User: The target is an mRNA interferase, an RNA-cleaving enzyme, from Selenomonadaceae. The binder is a nanobody.

Target sequence: MKQGDIILVNFNPVSGHEQGNFRPALIIDRDDVPLPSNLHIVIPITTKTKNYPLELPLPKTMKTKGFALPFQIRVLDVISRKASVVEHAPKDFVEQCCNITSQLIKA

Starting nanobody: QLQLVESGGGLVQAGGSMRLSCAASGSISNYLMGWHRQAPGKQRELVAAIYLGKTTLDDSVKGRFTISRDNTKNTVYLQMNSLKVEDTAVYYCARTDFDGDDDYYYWGQGTQVTVSS

Predicted starting complex, target first:
Amino acid sequence: MKQGDIILVNFNPVSGHEQGNFRPALIIDRDDVPLPSNLHIVIPITTKTKNYPLELPLPKTMKTKGFALPFQIRVLDVISRKASVVEHAPKDFVEQCCNITSQLIKA
Amino acid sequence: QLQLVESGGGLVQAGGSMRLSCAASGSISNYLMGWHRQAPGKQRELVAAIYLGKTTLDDSVKGRFTISRDNTKNTVYLQMNSLKVEDTAVYYCARTDFDGDDDYYYWGQGTQVTVSS
């Protein structure tokens, strides 16, 4: 799995009710500085707009539809969460997501 | 509102086969569609899911169950083979709308599957 992959990943593998919470997310961490274990930095994708000022619509050319939320960062063990690659996002879209995320955490 | 209607459940002998169908009143093409089941006294559990051609199966049903869908008919299928008594449950179809951390589910009414020995 690499930067720009859209993965279907279990966000909540330990649950009391409605087990299995698979959902799409975009991998944004760099390929040249791998995180320990099987950790990746991801941002979730929603089905519909939440009218947030920083959400990004996915390009219309993609099979995955919806909006990326660059301000809702997660760090997930993608192997233990049974992630699978669904699609690879265009480089310019990935760069837009990364730019927003980096601006939010910049000191 | 979106409606999901399950059909195809019933009584079947152990080792038998059954196919469940879930007809949606709206589009399913860009949503995660899933089959969940709830046995008496147990929590509802995900059995199978399909999203953009990728499928996930619970370990207890791998090799026996197959999920598929027809986006043009807005219909999801669960093919169940080599049925066991422990597969006895109410089976629910679900569409998941992704909403950040707190996804929303549309549920069908359920269809009973009873596997007799």

What site does it cover?

Advisor: It sits over target strands carrying L8, F22, R23, P24, V85 and V86, and loops around T47 and K65. All structures and binding effects discussed here are computed, not measured. Numbering is sequential along each chain and follows no antibody scheme.

User: Each step is compared with the best design so far, initially the starting nanobody. What does F98S do?

Advisor: F98 in CDR3 rests against target R23, P24 and T46, and its backbone hydrogen-bonds to T47. The variant is predicted to bind far worse. No reliable pose emerges, but serine is probably too small to replace the ring's packing.

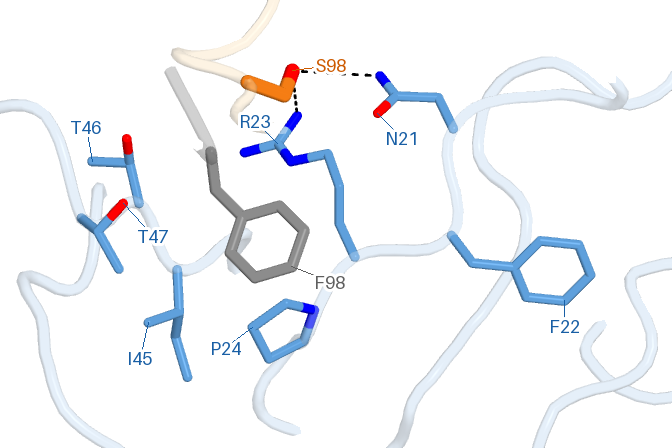
F98S near target R23, P24, T46 and T47, with the old side chain gray, the new one orange and target residues blue. These views use one predicted model apiece and draw its polar contacts as dashes; only those that persist from model to model count as bonds in the text.

User: What about L32I in CDR1?

Advisor: L32 touches target L8 and F22. Isoleucine is predicted to weaken binding greatly. The complex is uncertain; possibly branching next to the backbone fits this hydrophobic patch poorly.

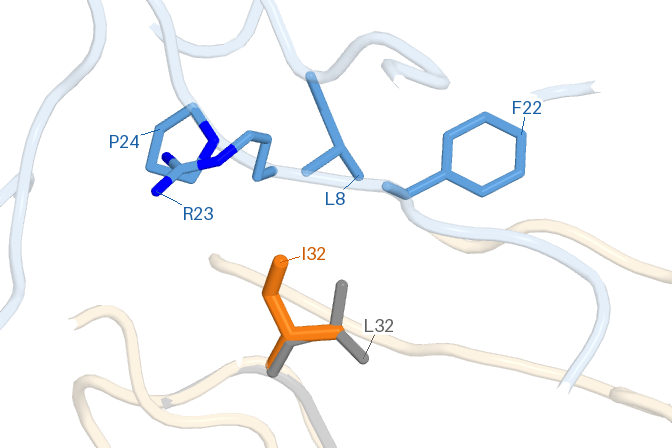
L32I laid onto the earlier design's pose, near target L8 and F22.

User: And D101L?

Advisor: D101 in CDR3 only grazes target Q72. Predicted binding is about unchanged, so aspartate stays. Leucine lies against Q72, and CDR3 gains contacts with target T46 and K48, while binder Y31 loses target T47. Extra contacts need not bring a net benefit.

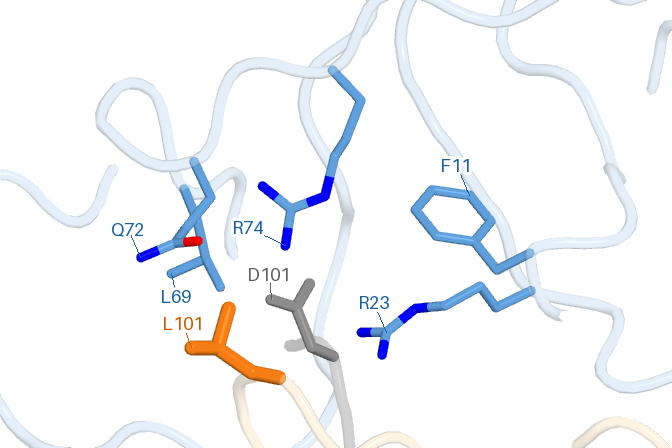
D101L beside target Q72.

User: How does L52M fare?

Advisor: L52 in CDR2 sits against target T64 and V86. Methionine is predicted to be deleterious. Its placement is unclear, but a longer, more flexible chain may fit less snugly.

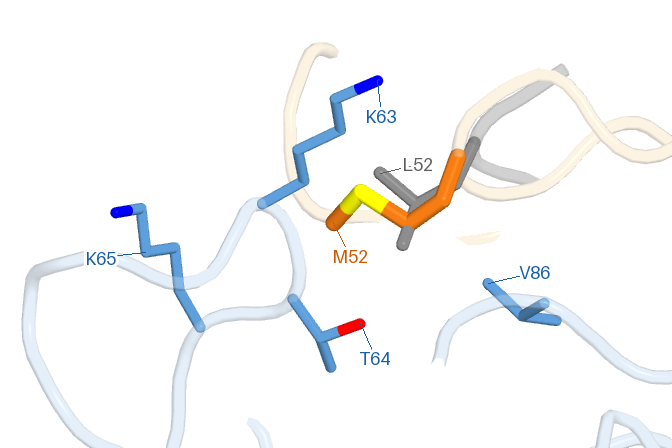
L52M near target T64 and V86.

User: What happens with K54H?

Advisor: K54 in CDR2 touches target V85 and V86 and hydrogen-bonds to the V85 backbone. Predicted binding is reduced. With no dependable pose, one can only suggest that a rigid ring is awkward beside this strand.

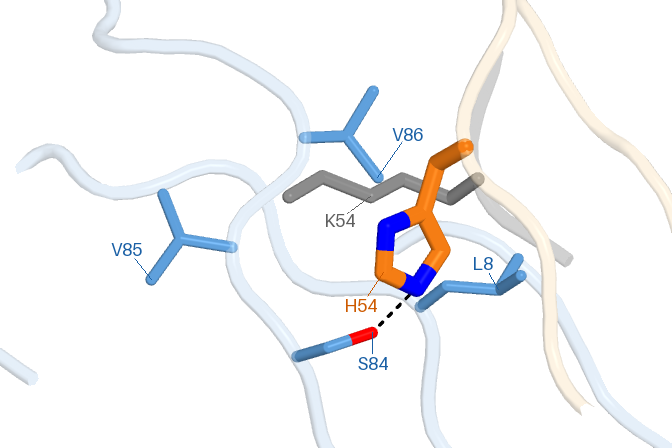
K54H beside target V85 and V86.

User: The next step is Y51F.

Advisor: Y51 in CDR2 lies against target L8 and P24. The variant is predicted to bind far worse and cannot be placed reliably. Only the hydroxyl is removed, which suggests it matters, though the contacts do not explain why.

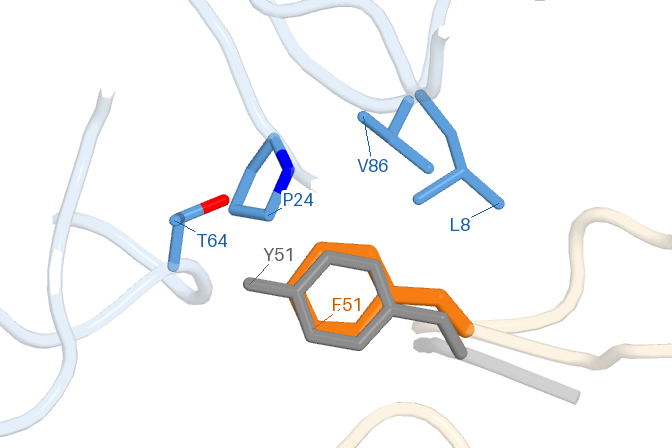
Y51F near target L8 and P24.

User: What does L32R do?

Advisor: It replaces the leucine touching target L8 and F22, and predicted binding is sharply reduced. No clear arrangement emerges. A long, charged side chain probably suits this nonpolar patch badly, and L32I suggests that shape matters too.

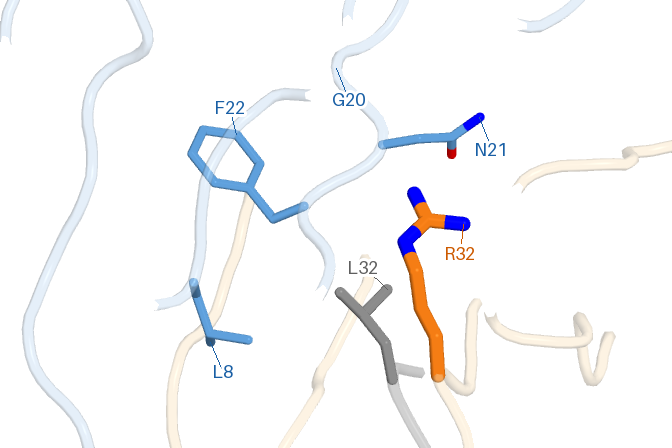
L32R near target L8 and F22.

User: And D97E?

Advisor: D97 in CDR3 makes only marginal contact with target T47. Glutamate is predicted to weaken binding. The pose is uncertain, and so slight a contact explains little. Since the charge is retained, the extra length may be responsible.

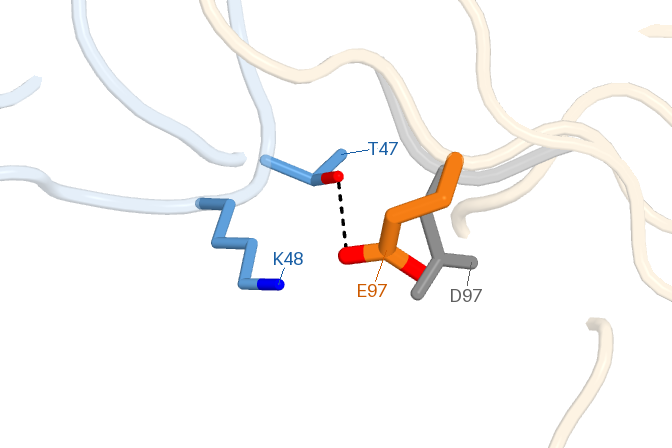
D97E near target T47 and K48.

User: What about F98L?

Advisor: This replaces the ring lying against target R23, P24 and T46. The substitution is predicted to be strongly deleterious, and yields no trustworthy complex. Together with serine, it suggests a need for a broad, flat side chain, beyond simple hydrophobicity.

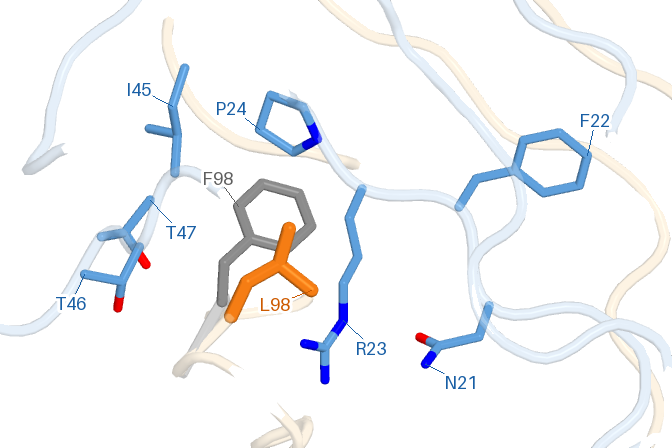
F98L near target R23, P24 and T46.

User: How does K54I compare?

Advisor: The lysine contacts target V85 and V86, with a hydrogen bond to the V85 backbone. Isoleucine is predicted to be neutral and is not kept. It retains only the V86 contact, so the hydrogen bond appears dispensable, and histidine's problem may be its shape.

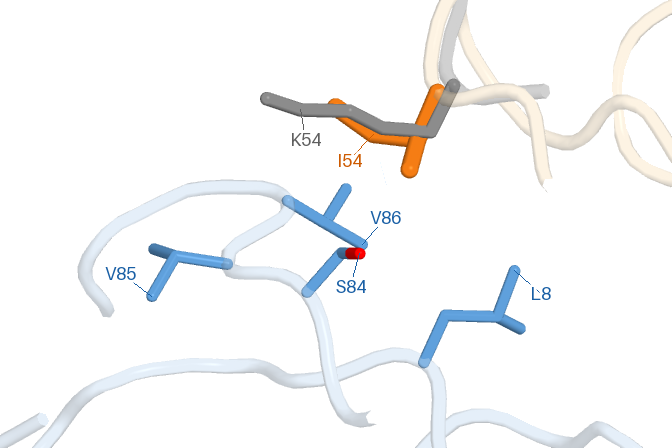
K54I beside target V85 and V86.

User: And N30H?

Advisor: N30 in CDR1 rests against target K65. Predicted binding is essentially unchanged, and asparagine stays. Histidine keeps that contact and adds a hydrogen bond to the target K63 backbone, which perhaps merely replaces one with water.

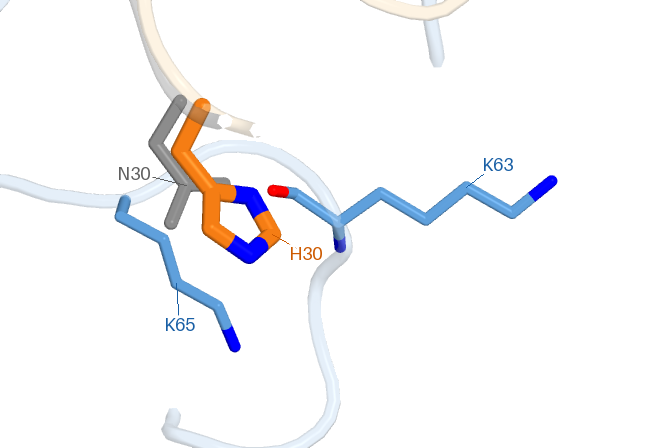
N30H near target K63 and K65.

User: What happens with D103Q?

Advisor: D103 in CDR3 forms a salt bridge with target R23. The variant is predicted to bind about as well, and is not carried forward. Glutamine touches target N21 instead, while other CDR3 residues gain contacts with target T46 and K48, possibly offsetting the lost bridge.

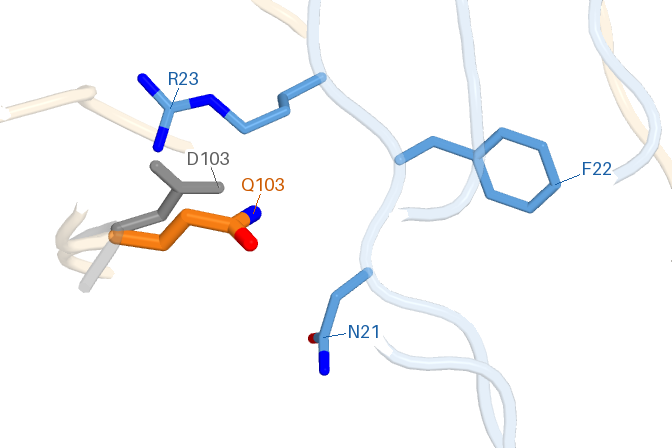
D103Q near target N21 and R23.

User: What about Y51R?

Advisor: This removes the ring resting on target L8 and P24. It is predicted to weaken binding greatly, leaving the pose unresolved. Charge is probably unwelcome on that surface, and given Y51F, the position seems to need both ring and hydroxyl.

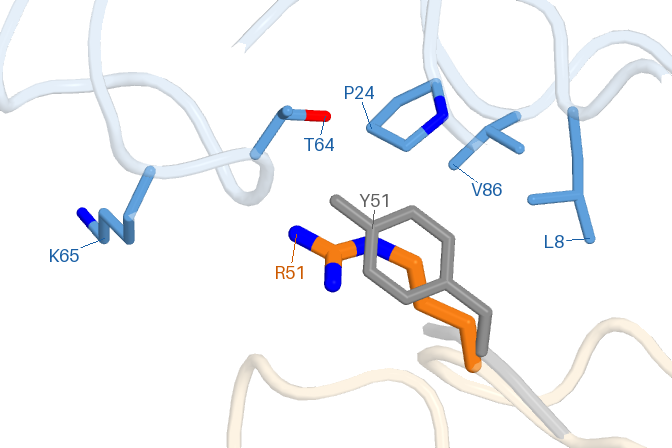
Y51R laid onto the earlier design's pose, near target L8 and P24.

User: The next step is G100Y.

Advisor: G100 in CDR3 has just a backbone hydrogen bond to target R23. The variant is predicted to bind better and becomes the best design so far. Tyrosine lies against target K50, E55, L69 and F71, and hydrogen-bonds to E55. Binder D97 and F98 gain contacts with target K48, while binder D99 trades its salt bridge with target K50 for a backbone hydrogen bond to R23. The ring likely helps by covering surface that glycine cannot reach.

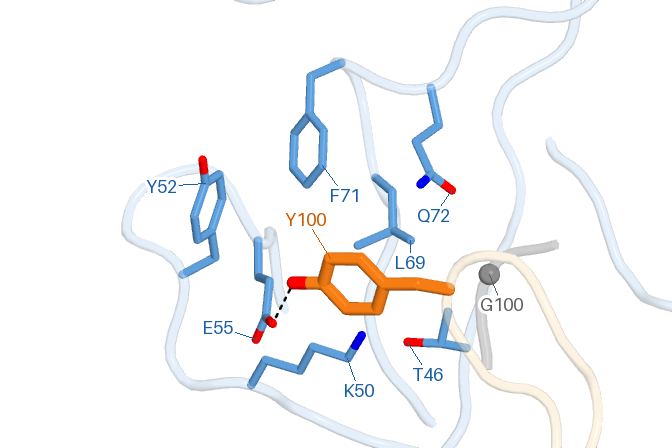
G100Y among target K50, E55, L69 and F71.

User: With Y100 in place, what does F98S do?

Advisor: F98 still touches target R23, P24 and T46, and its backbone now pairs with both T47 and K48. Predicted binding is greatly reduced, with no reliable pose. Apparently Y100 cannot make up for the missing ring.

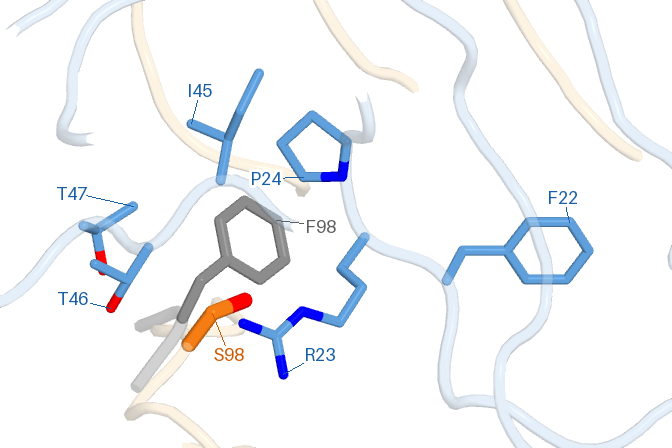
F98S near target R23, P24, T46 and T47.

User: And N30D?

Advisor: N30 touches target K65. The substitution is predicted to be beneficial and is carried forward with G100Y. Aspartate makes the same contact, so the contacts alone do not explain the gain. Its negative charge may attract the lysine, as asparagine and histidine would not, although no salt bridge appears.

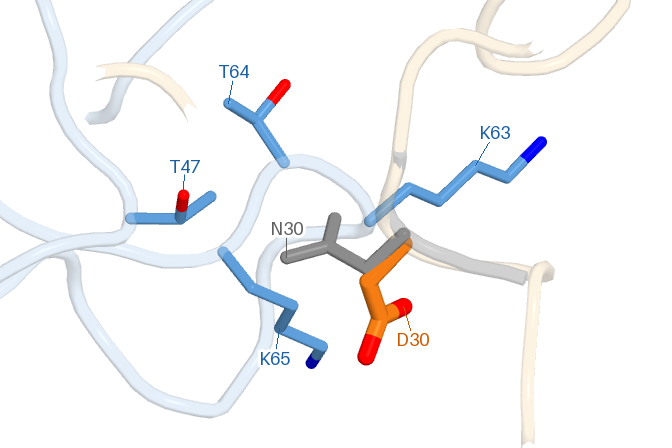
N30D beside target K63 and K65.

User: How does T56I fare?

Advisor: T56 in CDR2 rests on target F22. Isoleucine is predicted to strengthen binding and joins Y100 and D30 in the best design so far. It reaches target L8 as well as F22, and the larger, wholly nonpolar side chain probably covers this patch more fully.

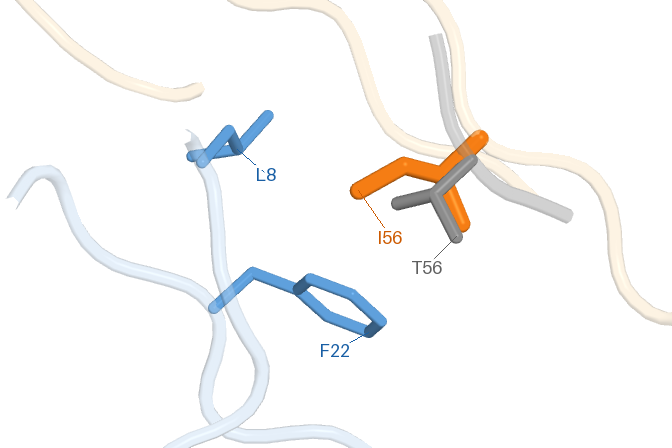
T56I beside target L8 and F22.

User: What does F98S do in that design?

Advisor: F98 has the same contacts with target R23, P24 and T46, and backbone bonds to T47 and K48. The variant is predicted to bind far worse, so phenylalanine stays. Serine keeps R23 and the backbone bonds, adds a hydrogen bond to the T47 backbone, and loses P24 and T46. Binder D101 and D102 gain hydrogen bonds to target Q72 and R23 respectively, while binder D97 loses a salt bridge with target K48. The new polar contacts seem a poor exchange for the ring's packing and that bridge.

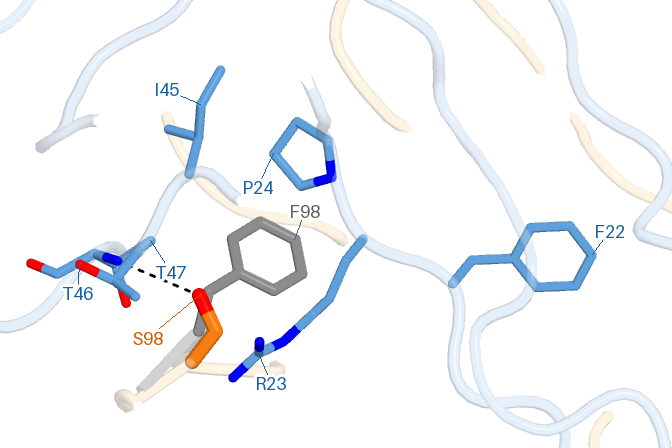
F98S beside target R23, P24, T46 and T47.

User: Which design is best overall?

Advisor: The one combining N30D, T56I and G100Y. It is predicted to bind far better than the start, and its interface is modelled with confidence.

Final sequence: QLQLVESGGGLVQAGGSMRLSCAASGSISDYLMGWHRQAPGKQRELVAAIYLGKTILDDSVKGRFTISRDNTKNTVYLQMNSLKVEDTAVYYCARTDFDYDDDYYYWGQGTQVTVSS

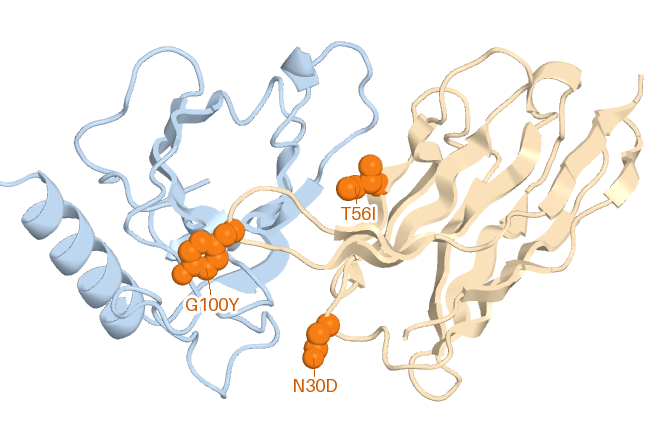
The whole final complex, with the target pale blue, the binder pale orange and the side chains that differ from the start as orange spheres.

User: What does this target want from a binder?

Advisor: The predictions favor two aromatic residues in CDR3. F98 lies against target R23, P24 and T46, with its backbone paired to T47 and K48. Y100 covers target K50, Y52, L69 and F71 and hydrogen-bonds to E55.

Over the target's hydrophobic L8, F22, P24 and V86, they favor closely fitting side chains: binder L32, Y51, L52 and I56, with framework L46 also touching F22. Aspartate is preferred at binder position 30, beside target K65, and over glutamate at 97, beside target K48. Binder positions 54, 101 and 103 tolerate isoleucine, leucine and glutamine respectively, without predicted gain.

The predictions argue against shrinking F98, putting arginine at 32 or 51, or putting histidine at 54. Conservative substitutions also call for care, since L32I, Y51F, L52M and D97E are all predicted to weaken binding.